# Mutating a minibinder against a bacterial KTSC domain-containing protein

Target, a bacterial KTSC domain-containing protein: MTTHDFIAELRRAPDKSLLFVNADDDTIHVGYHLTEIKAATFDTVDCGGEKNRWNETIMQLWVPDNETSETFMTAGKFLSIYEKVGSMIDVDPAAEVRFEYGDENFFPSNYHVDSITEKIDALRAELRPPQTTCKARDRRAAGASCCC

Starting design, a 90-residue minibinder: MKEFLKEAFKGFDPKVNEKSNGTLVRFYLRGTEFYIKVRPAYLKEKDKDGFEVRVSGPLPNGSIAERTFETDDKEEAVRLAKEIAEEFLQ

The two are predicted to dock like this:
């Protein structure tokens, strides 16, 4: 999911609670904070010797040990934090959005957003762990050499 | 735990799903959809095994609330979960 598309979904329902869920229907803990937004650039070489360069928007979520909030932040509150950051750094709206998070139910990772489901009172962002691929293997349909 | 929770939430239109890390119950209280998740937990203050229970659902203003508690008693888990859901409706 691109950063633009994620933000557009939030703009459609600013008053709804924003929940992040995994495949086991665990939620990121109530009272999570958006603590950092990273405009990341990856400059890489794969096993086939091909250079790759792309951007990602990495949003860090965190829950204080002494957190007392019992309600999830709204999509509108999340947007206000995001828009403030957008005035301070160059976020690429075409970049994939990722969520950096970990707890007892979420292995620490930069999660993909698989989908957003709209409920009556909530937006549910479905988080999935990253999977590894071989770019050289994927290029074989385009005639690239295999690195393995 | 699945069969226990099905019986305990009888009359609340329960849907009980076992997950890799616990048991999820969706139930209705006066037409409002609530969720609880019960998972095994070590209770540090009691130095014994028990449960972590997360209760979530909407407040009257539409915000989604969530409260977590720990217990070593599955009957108390159900009782407190229902009390918290009632509290959220107020």
């Amino acid at each position: 999911m691109t950063t633009h598309d994620f933000i557009a979904e939030l703009r459609r329902a600013p008053d709804k609670s924003l929940l992040f869920v995994n495949a086991d229907d665990d939620t990121i803990h109530v009272g999570y904070h958006l603590t950092e937004i990273k405009a990341a650039t990856f400059d890489t070489v794969d096993c086939g010797g091909e250079k790759n360069r792309w951007n990602e928007t990495i949003m860090q979520l965190w829950v204080p040990d002494n957190e007392t909030s019992e309600t999830f932040m709204t999509a509108g509150k999340f947007l206000s934090i995001y828009e403030k950051v957008g005035s301070m750094i160059d976020v690429d709206p075409a970049a994939e959005v990722r969520f950096e998070y970990g707890d007892e139910n979420f292995f620490p990772s930069n999660y993909h957003v698989d989908s957003i489901t709209e409920k009556i009172d909530a937006l549910r962002a479905e988080l999935r762990p990253p999977q590894t691929t071989c770019k050289a293997r994927d290029r074989r349909a385009a005639g690239a050499s295999c690195c393995c | 735990m699945k069969e226990f929770l099905k019986e305990a939430f009888k009359g609340f239109d329960p849907k009980v799903n076992e997950k890799s890390n616990g048991t999820l119950v969706r139930f209705y209280l006066r037409g409002t959809e609530f969720y609880i998740k019960v998972r095994p937990a070590y209770l540090k203050e009691k130095d014994k095994d028990g449960f972590e229970v997360r209760v979530s659902g909407p407040l009257p203003n539409g915000s989604i609330a969530e409260r977590t508690f720990e217990t070593d008693d599955k009957e108390e888990a159900v009782r407190l979960a229902k009390e918290i859901a009632e509290e959220f409706l107020q």

The site centred on an acidic target loop, D24, D25 and D26, met by the binder's first three strands and one of its loops. Binder strand 6 formed backbone hydrogen bonds with target S17, E70 and F72, and lay against target L19 and V30. Target E104 and N105 offered further polar contacts.

All structures and binding effects described here were computed, not measured. Each step mutated the binder in the best design so far and was compared with that design.

## 1. R54->W

R54->W, in strand 5, ranked far worse. The arginine had hydrogen-bonded to target H29 and the backbone of target T27, and formed a salt bridge with target E104. With tryptophan, no reliable pose emerged. A rigid, neutral ring probably could not replace a long, charged hydrogen-bond donor.

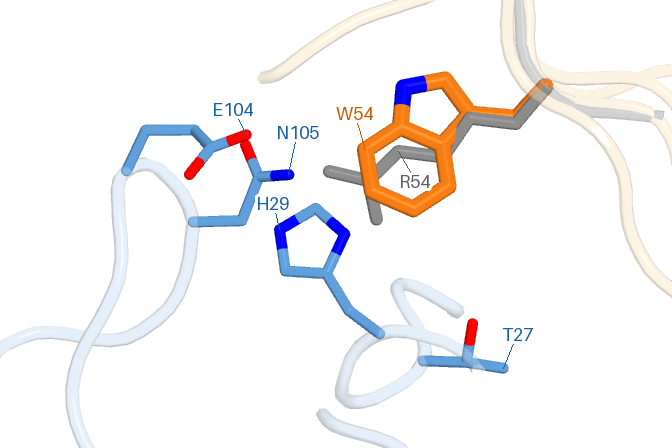
R54->W laid onto the earlier design's pose near target T27, H29, E104 and N105, with the old side chain gray, the new one orange and target residues blue. Each close-up shows one of several predicted models, with close polar atoms joined by dashes; the text goes by what most predictions agree on, which may be fewer bonds.

## 2. E66->W

E66->W, in strand 6, was predicted to diminish binding sharply. Tryptophan kept the packing on target V30 and F72 and the backbone bond to target E70. It also spread over target T27, I28 and H29, but gave up glutamate's hydrogen bond to T27, while binder S20 and R54 each lost a hydrogen bond. Extra surface apparently did not make up for those polar contacts.

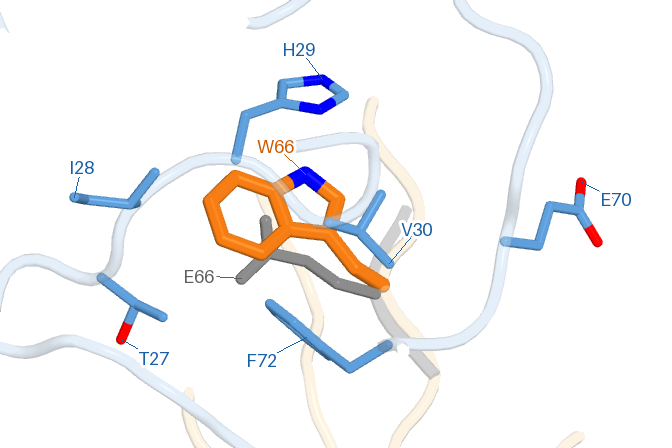
E66->W with target T27, I28, H29, V30, E70 and F72.

## 3. K19->F

K19->F, in strand 1, came out far behind in the prediction. Lysine had rested against target D24 and paired with target D25, whereas the mutant could not be placed with confidence. An aromatic ring was probably a poor partner for this acidic loop.

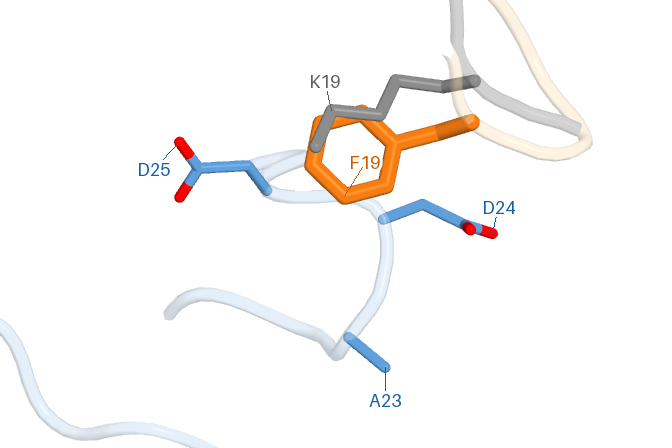
K19->F beside target A23, D24 and D25.

## 4. N21->V and L24->Q

Together, N21->V in a loop and L24->Q in strand 2 underperformed badly in silico. N21 had hydrogen-bonded to target D26 and N105, which a valine side chain cannot do, and L24 had packed against target D25. The model settled on no dependable binding mode, and the two effects could not be separated.

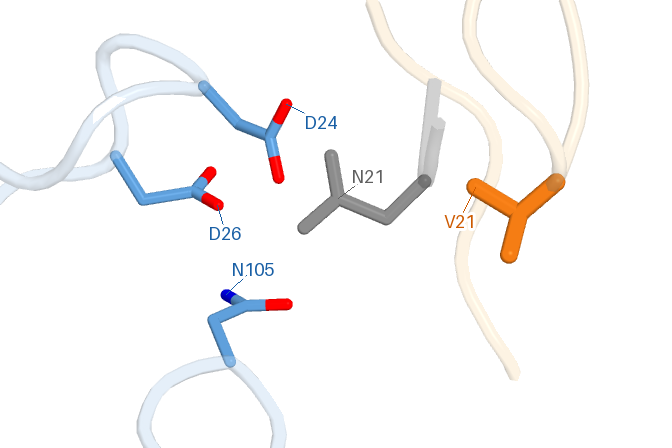
N21->V laid onto the earlier design's pose near target D24, D26 and N105.

## 5. K37->R and S63->T

K37->R in strand 3 and S63->T in strand 6 were predicted to destabilize the complex greatly. K37 had bonded to the backbone of target D24 and formed a salt bridge with target D26, and S63 had leaned on target T71. Both mutations conserved chemistry but added bulk, and the docking became uncertain. Either spot may have been short of room.

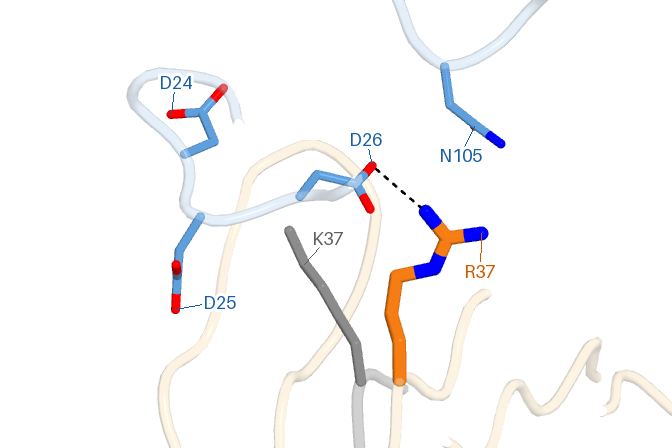
K37->R with target D24, D25, D26 and N105.

## 6. S56->T

S56->T, in strand 5, was predicted to boost binding. Serine had made no consistent contact, and threonine only grazed target F72, while binder R54 lost its links to target H29 and E104. These contacts did not explain the gain, although threonine's branched side chain generally suits strands. The mutation was carried forward.

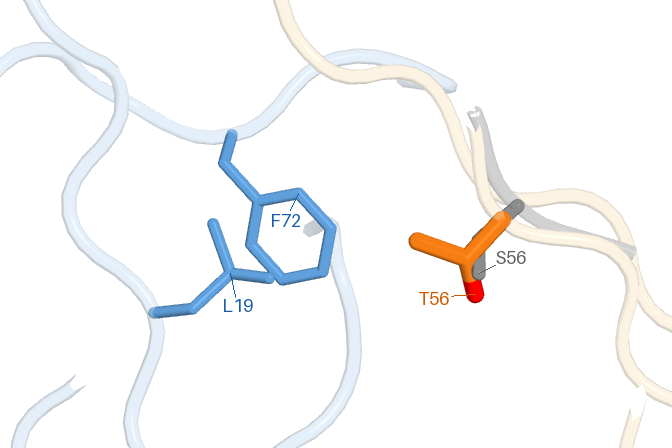
S56->T near target L19 and F72.

## 7. E83->K

E83->K, in helix 2, left the ranking essentially unchanged. Neither side chain engaged the target steadily, so the charge reversal probably lay too far away to matter. E83 was retained.

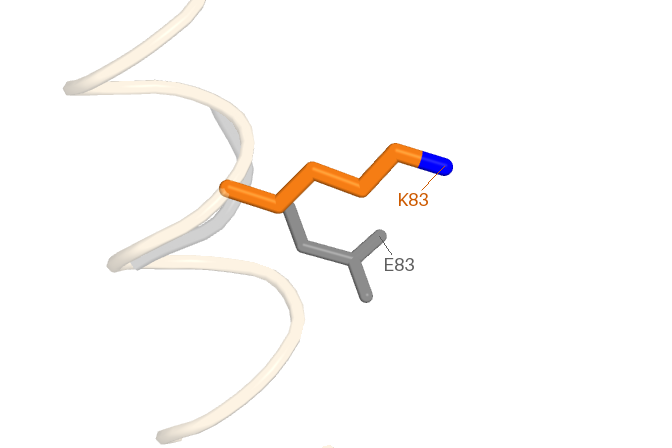
E83->K, with no target residue close enough to be drawn.

## 8. S20->D

The loop mutation S20->D ranked worse. Serine had hydrogen-bonded to target D24, but aspartate found no lasting partner. Replacing a hydroxyl donor with a carboxylate probably both removed the bond and introduced repulsion from the acidic loop.

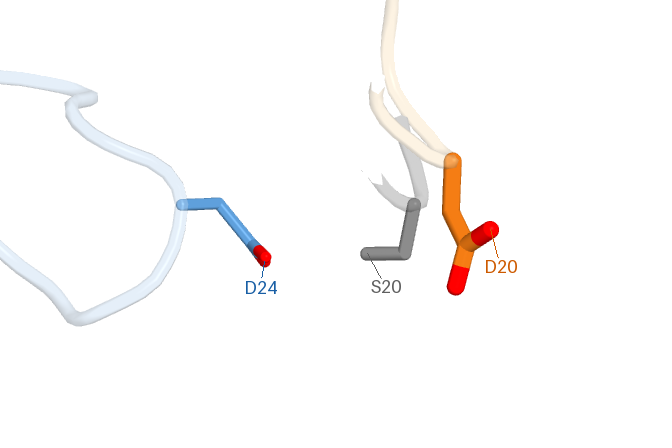
S20->D beside target D24.

## 9. L59->K

L59->K, in strand 5, came out ahead in the prediction. Both residues merely brushed target T71. Elsewhere, the salt bridge to target D25 passed from binder K19 to binder R54. Added positive charge may have suited the acidic site, but no direct contact accounted for the gain. K59 joined T56 in the best design so far.

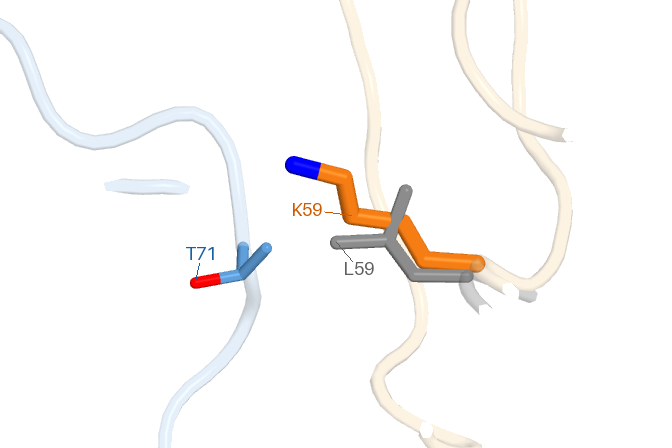
L59->K beside target T71.

## 10. A65->F

With A65->F, in strand 6, predicted binding was greatly diminished. Alanine had made only glancing contact with target E70 and T71, and the mutant lacked a credible pose. Because this position lay between binder I64 and E66, both bonded to the target backbone, a large ring may have obstructed the strand's approach.

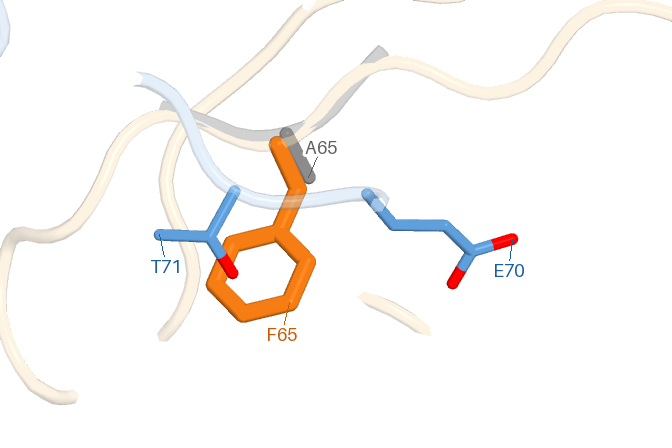
A65->F near target E70 and T71.

## 11. E66->N

E66->N ranked much worse. Asparagine preserved the packing on target V30 and F72 and the backbone bond to target E70, but not the hydrogen bond to target T27. Binder R39 and R54 also lost hydrogen bonds. As with tryptophan, the missing T27 bond was a plausible contributor, suggesting that glutamate's reach and carboxylate mattered.

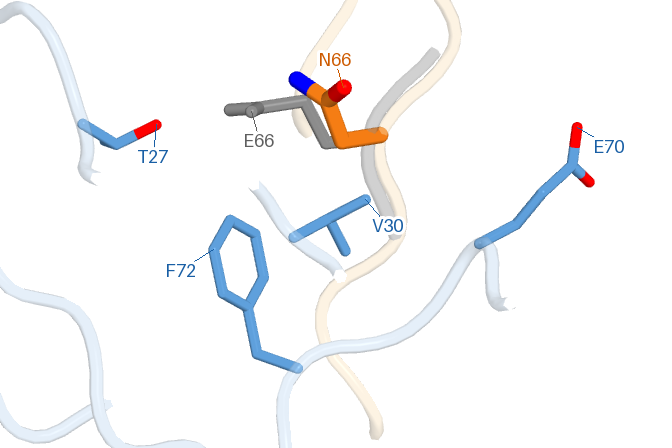
E66->N with target T27, V30, E70 and F72.

## 12. R67->M

R67->M, in strand 6, was predicted to destabilize the complex severely. Arginine's salt bridge with target E70 vanished, and methionine made no steady contact in its place. Binder R54 also lost its salt bridge with target D25. The position appeared to need positive charge, which a long neutral chain could not supply.

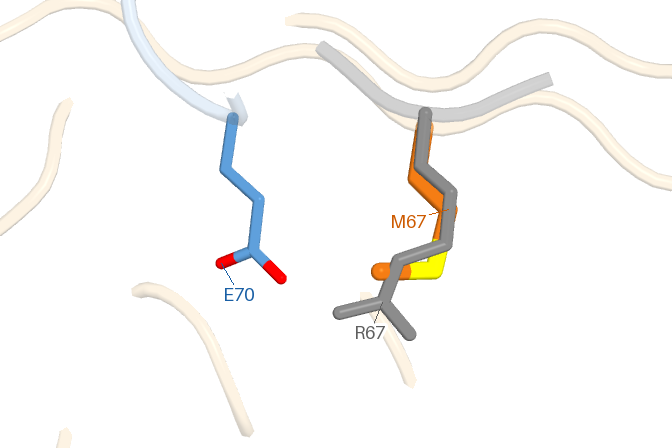
R67->M beside target E70.

## 13. L24->Y

In silico, L24->Y underperformed by a wide margin. Leucine's packing on target D25 gave way to a hydrogen bond with the backbone of target D24. Binder S20 and K37 lost their own bonds to that residue, and binder R54 gained contacts with target T27 and H29. The larger ring seemed to disrupt an existing polar network.

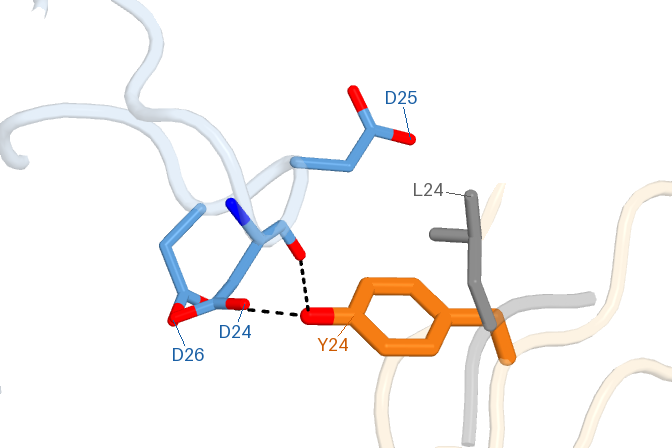
L24->Y with target D24, D25 and D26.

## 14. I64->R and F88->V

I64->R in strand 6, combined with F88->V in helix 2, ranked far worse. Arginine kept isoleucine's backbone bonds and its packing, including on target L19 and F72, and added a salt bridge with target D121. V88 lost a faint contact with target E70. The binder shifted, breaking the hydrogen bonds from its S20 and N21 to target D24 and D26. Charge on a partly hydrophobic patch or a shrunken helix residue could each have been responsible.

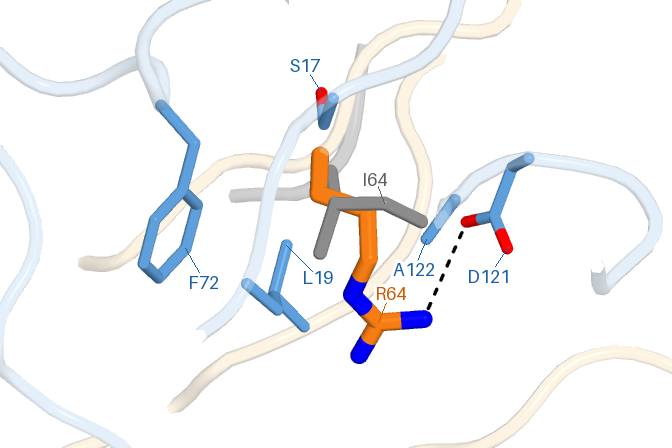
I64->R with target S17, L19, F72, D121 and A122.

## 15. R39->I

R39->I, in strand 3, was predicted to diminish binding. Arginine had packed against target N105 and hydrogen-bonded to it, while isoleucine made no regular contact. Binder K19 regained its salt bridge with target D25, but binder R54 lost a bond to that residue's backbone. A short nonpolar side chain probably offered little to this polar patch.

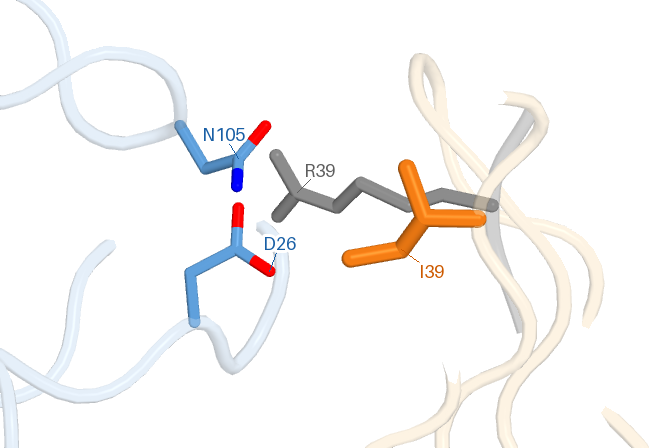
R39->I near target D26 and N105.

## 16. R39->M and E66->A

The pair R39->M and E66->A came out behind in the prediction. Methionine lost the contacts with target N105 and scarcely reached target D26. Alanine kept the packing and backbone bond at position 66 but lost the bond to target T27. Either loss could have contributed. The setback was smaller than with tryptophan or asparagine at 66, so the T27 bond alone was unlikely to explain those larger drops.

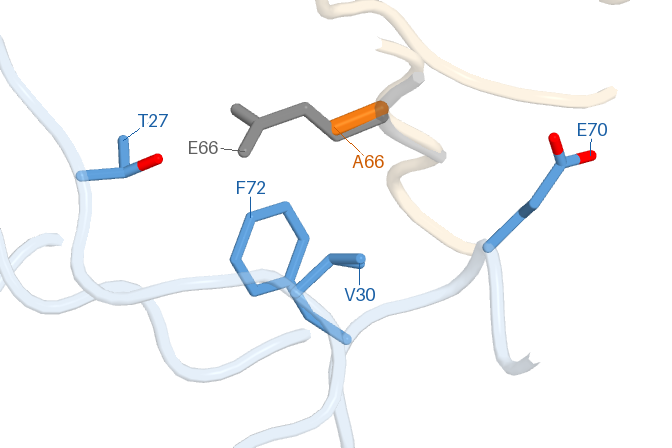
E66->A with target T27, V30, E70 and F72.

## 17. K19->R

K19->R underperformed in silico. Arginine still packed on target D24 and added a salt bridge with target D25, but binder R54 lost its own bridge there and bonded to target T27. The bridge thus seemed to be traded rather than gained. Taken with phenylalanine, this suggested that lysine's slim shape mattered as well as its charge.

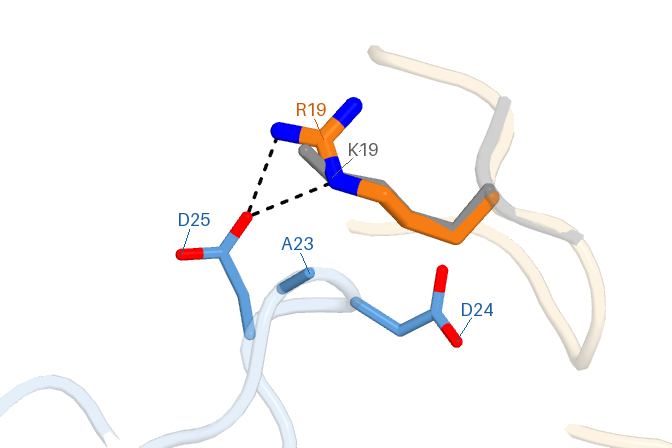
K19->R beside target A23, D24 and D25.

## 18. T32->S and E52->V

T32->S in strand 3 and E52->V in strand 5 were together predicted to stabilize the complex. Neither new residue contacted the target consistently, but valine removed a negative charge that had sat near target E104. Binder E33 gained a salt bridge, and binder Y35 a hydrogen bond, with target K119. Relief of repulsion was plausible, although neither mutation was tested alone. Both were carried forward.

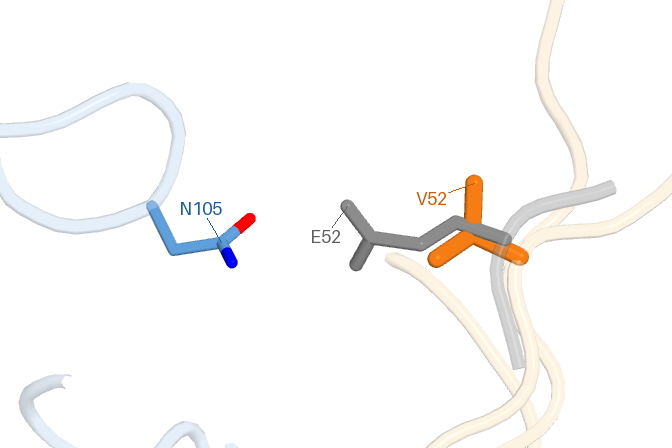
E52->V near target N105.

## 19. K37->N and I64->V

K37->N with I64->V ranked far worse. Asparagine hydrogen-bonded to target D26, but lost lysine's salt bridge there and its bond to the backbone of target D24. Valine retained isoleucine's contacts, while binder S20 and N21 lost their bonds to the acidic loop. The contact changes pointed toward position 37, though a cost from the smaller valine could not be excluded.

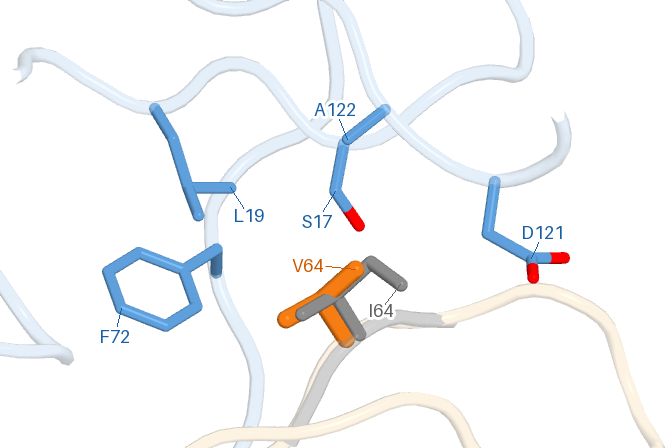
I64->V with target S17, L19, F72, D121 and A122.

## The resulting design

The overall best came from step 18 and carried T32->S, E52->V, S56->T and L59->K. It ranked far better than the start, with a confidently predicted interface.

Final sequence: MKEFLKEAFKGFDPKVNEKSNGTLVRFYLRGSEFYIKVRPAYLKEKDKDGFVVRVTGPKPNGSIAERTFETDDKEEAVRLAKEIAEEFLQ

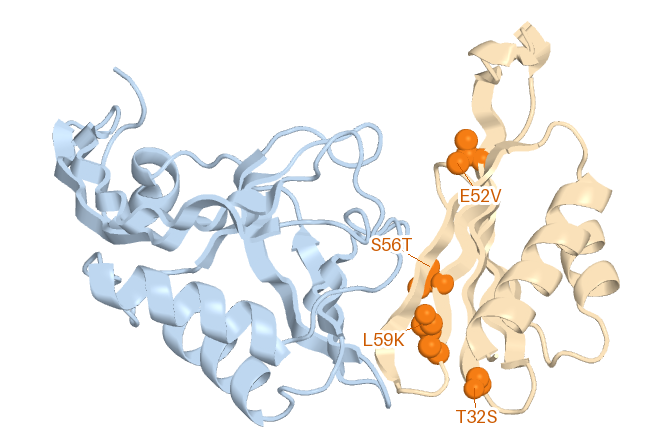
The whole final complex, with the target pale blue, the binder pale orange and side chains that differ from the start as orange spheres.

## What this target wants from a binder

The predictions favored positive charges and hydrogen-bond donors around the target's D24 to D26 loop: binder K19, S20, N21, K37 and R54, with L24 supplying compact packing. Arginine at 39 also fared better than nonpolar replacements, although it had no steady contact in the final model.

Along strand 6, they favored backbone pairing with the target, hydrophobic I64 against target L19 and F72, a small residue at 65, E66 bonded to target T27, and R67 paired with target E70. Evidence for N21, K37 and I64 came only from double mutations. Binder E33 and Y35 extended the final interface to target K119.

The predictions disfavored new aromatic rings at 19, 24, 54, 65 and 66, and an acid facing target D24. Removing the acid near target E104 may also have helped. New contacts tended not to pay when they displaced existing ones, and the predicted gains came from peripheral changes that left the central residues in place.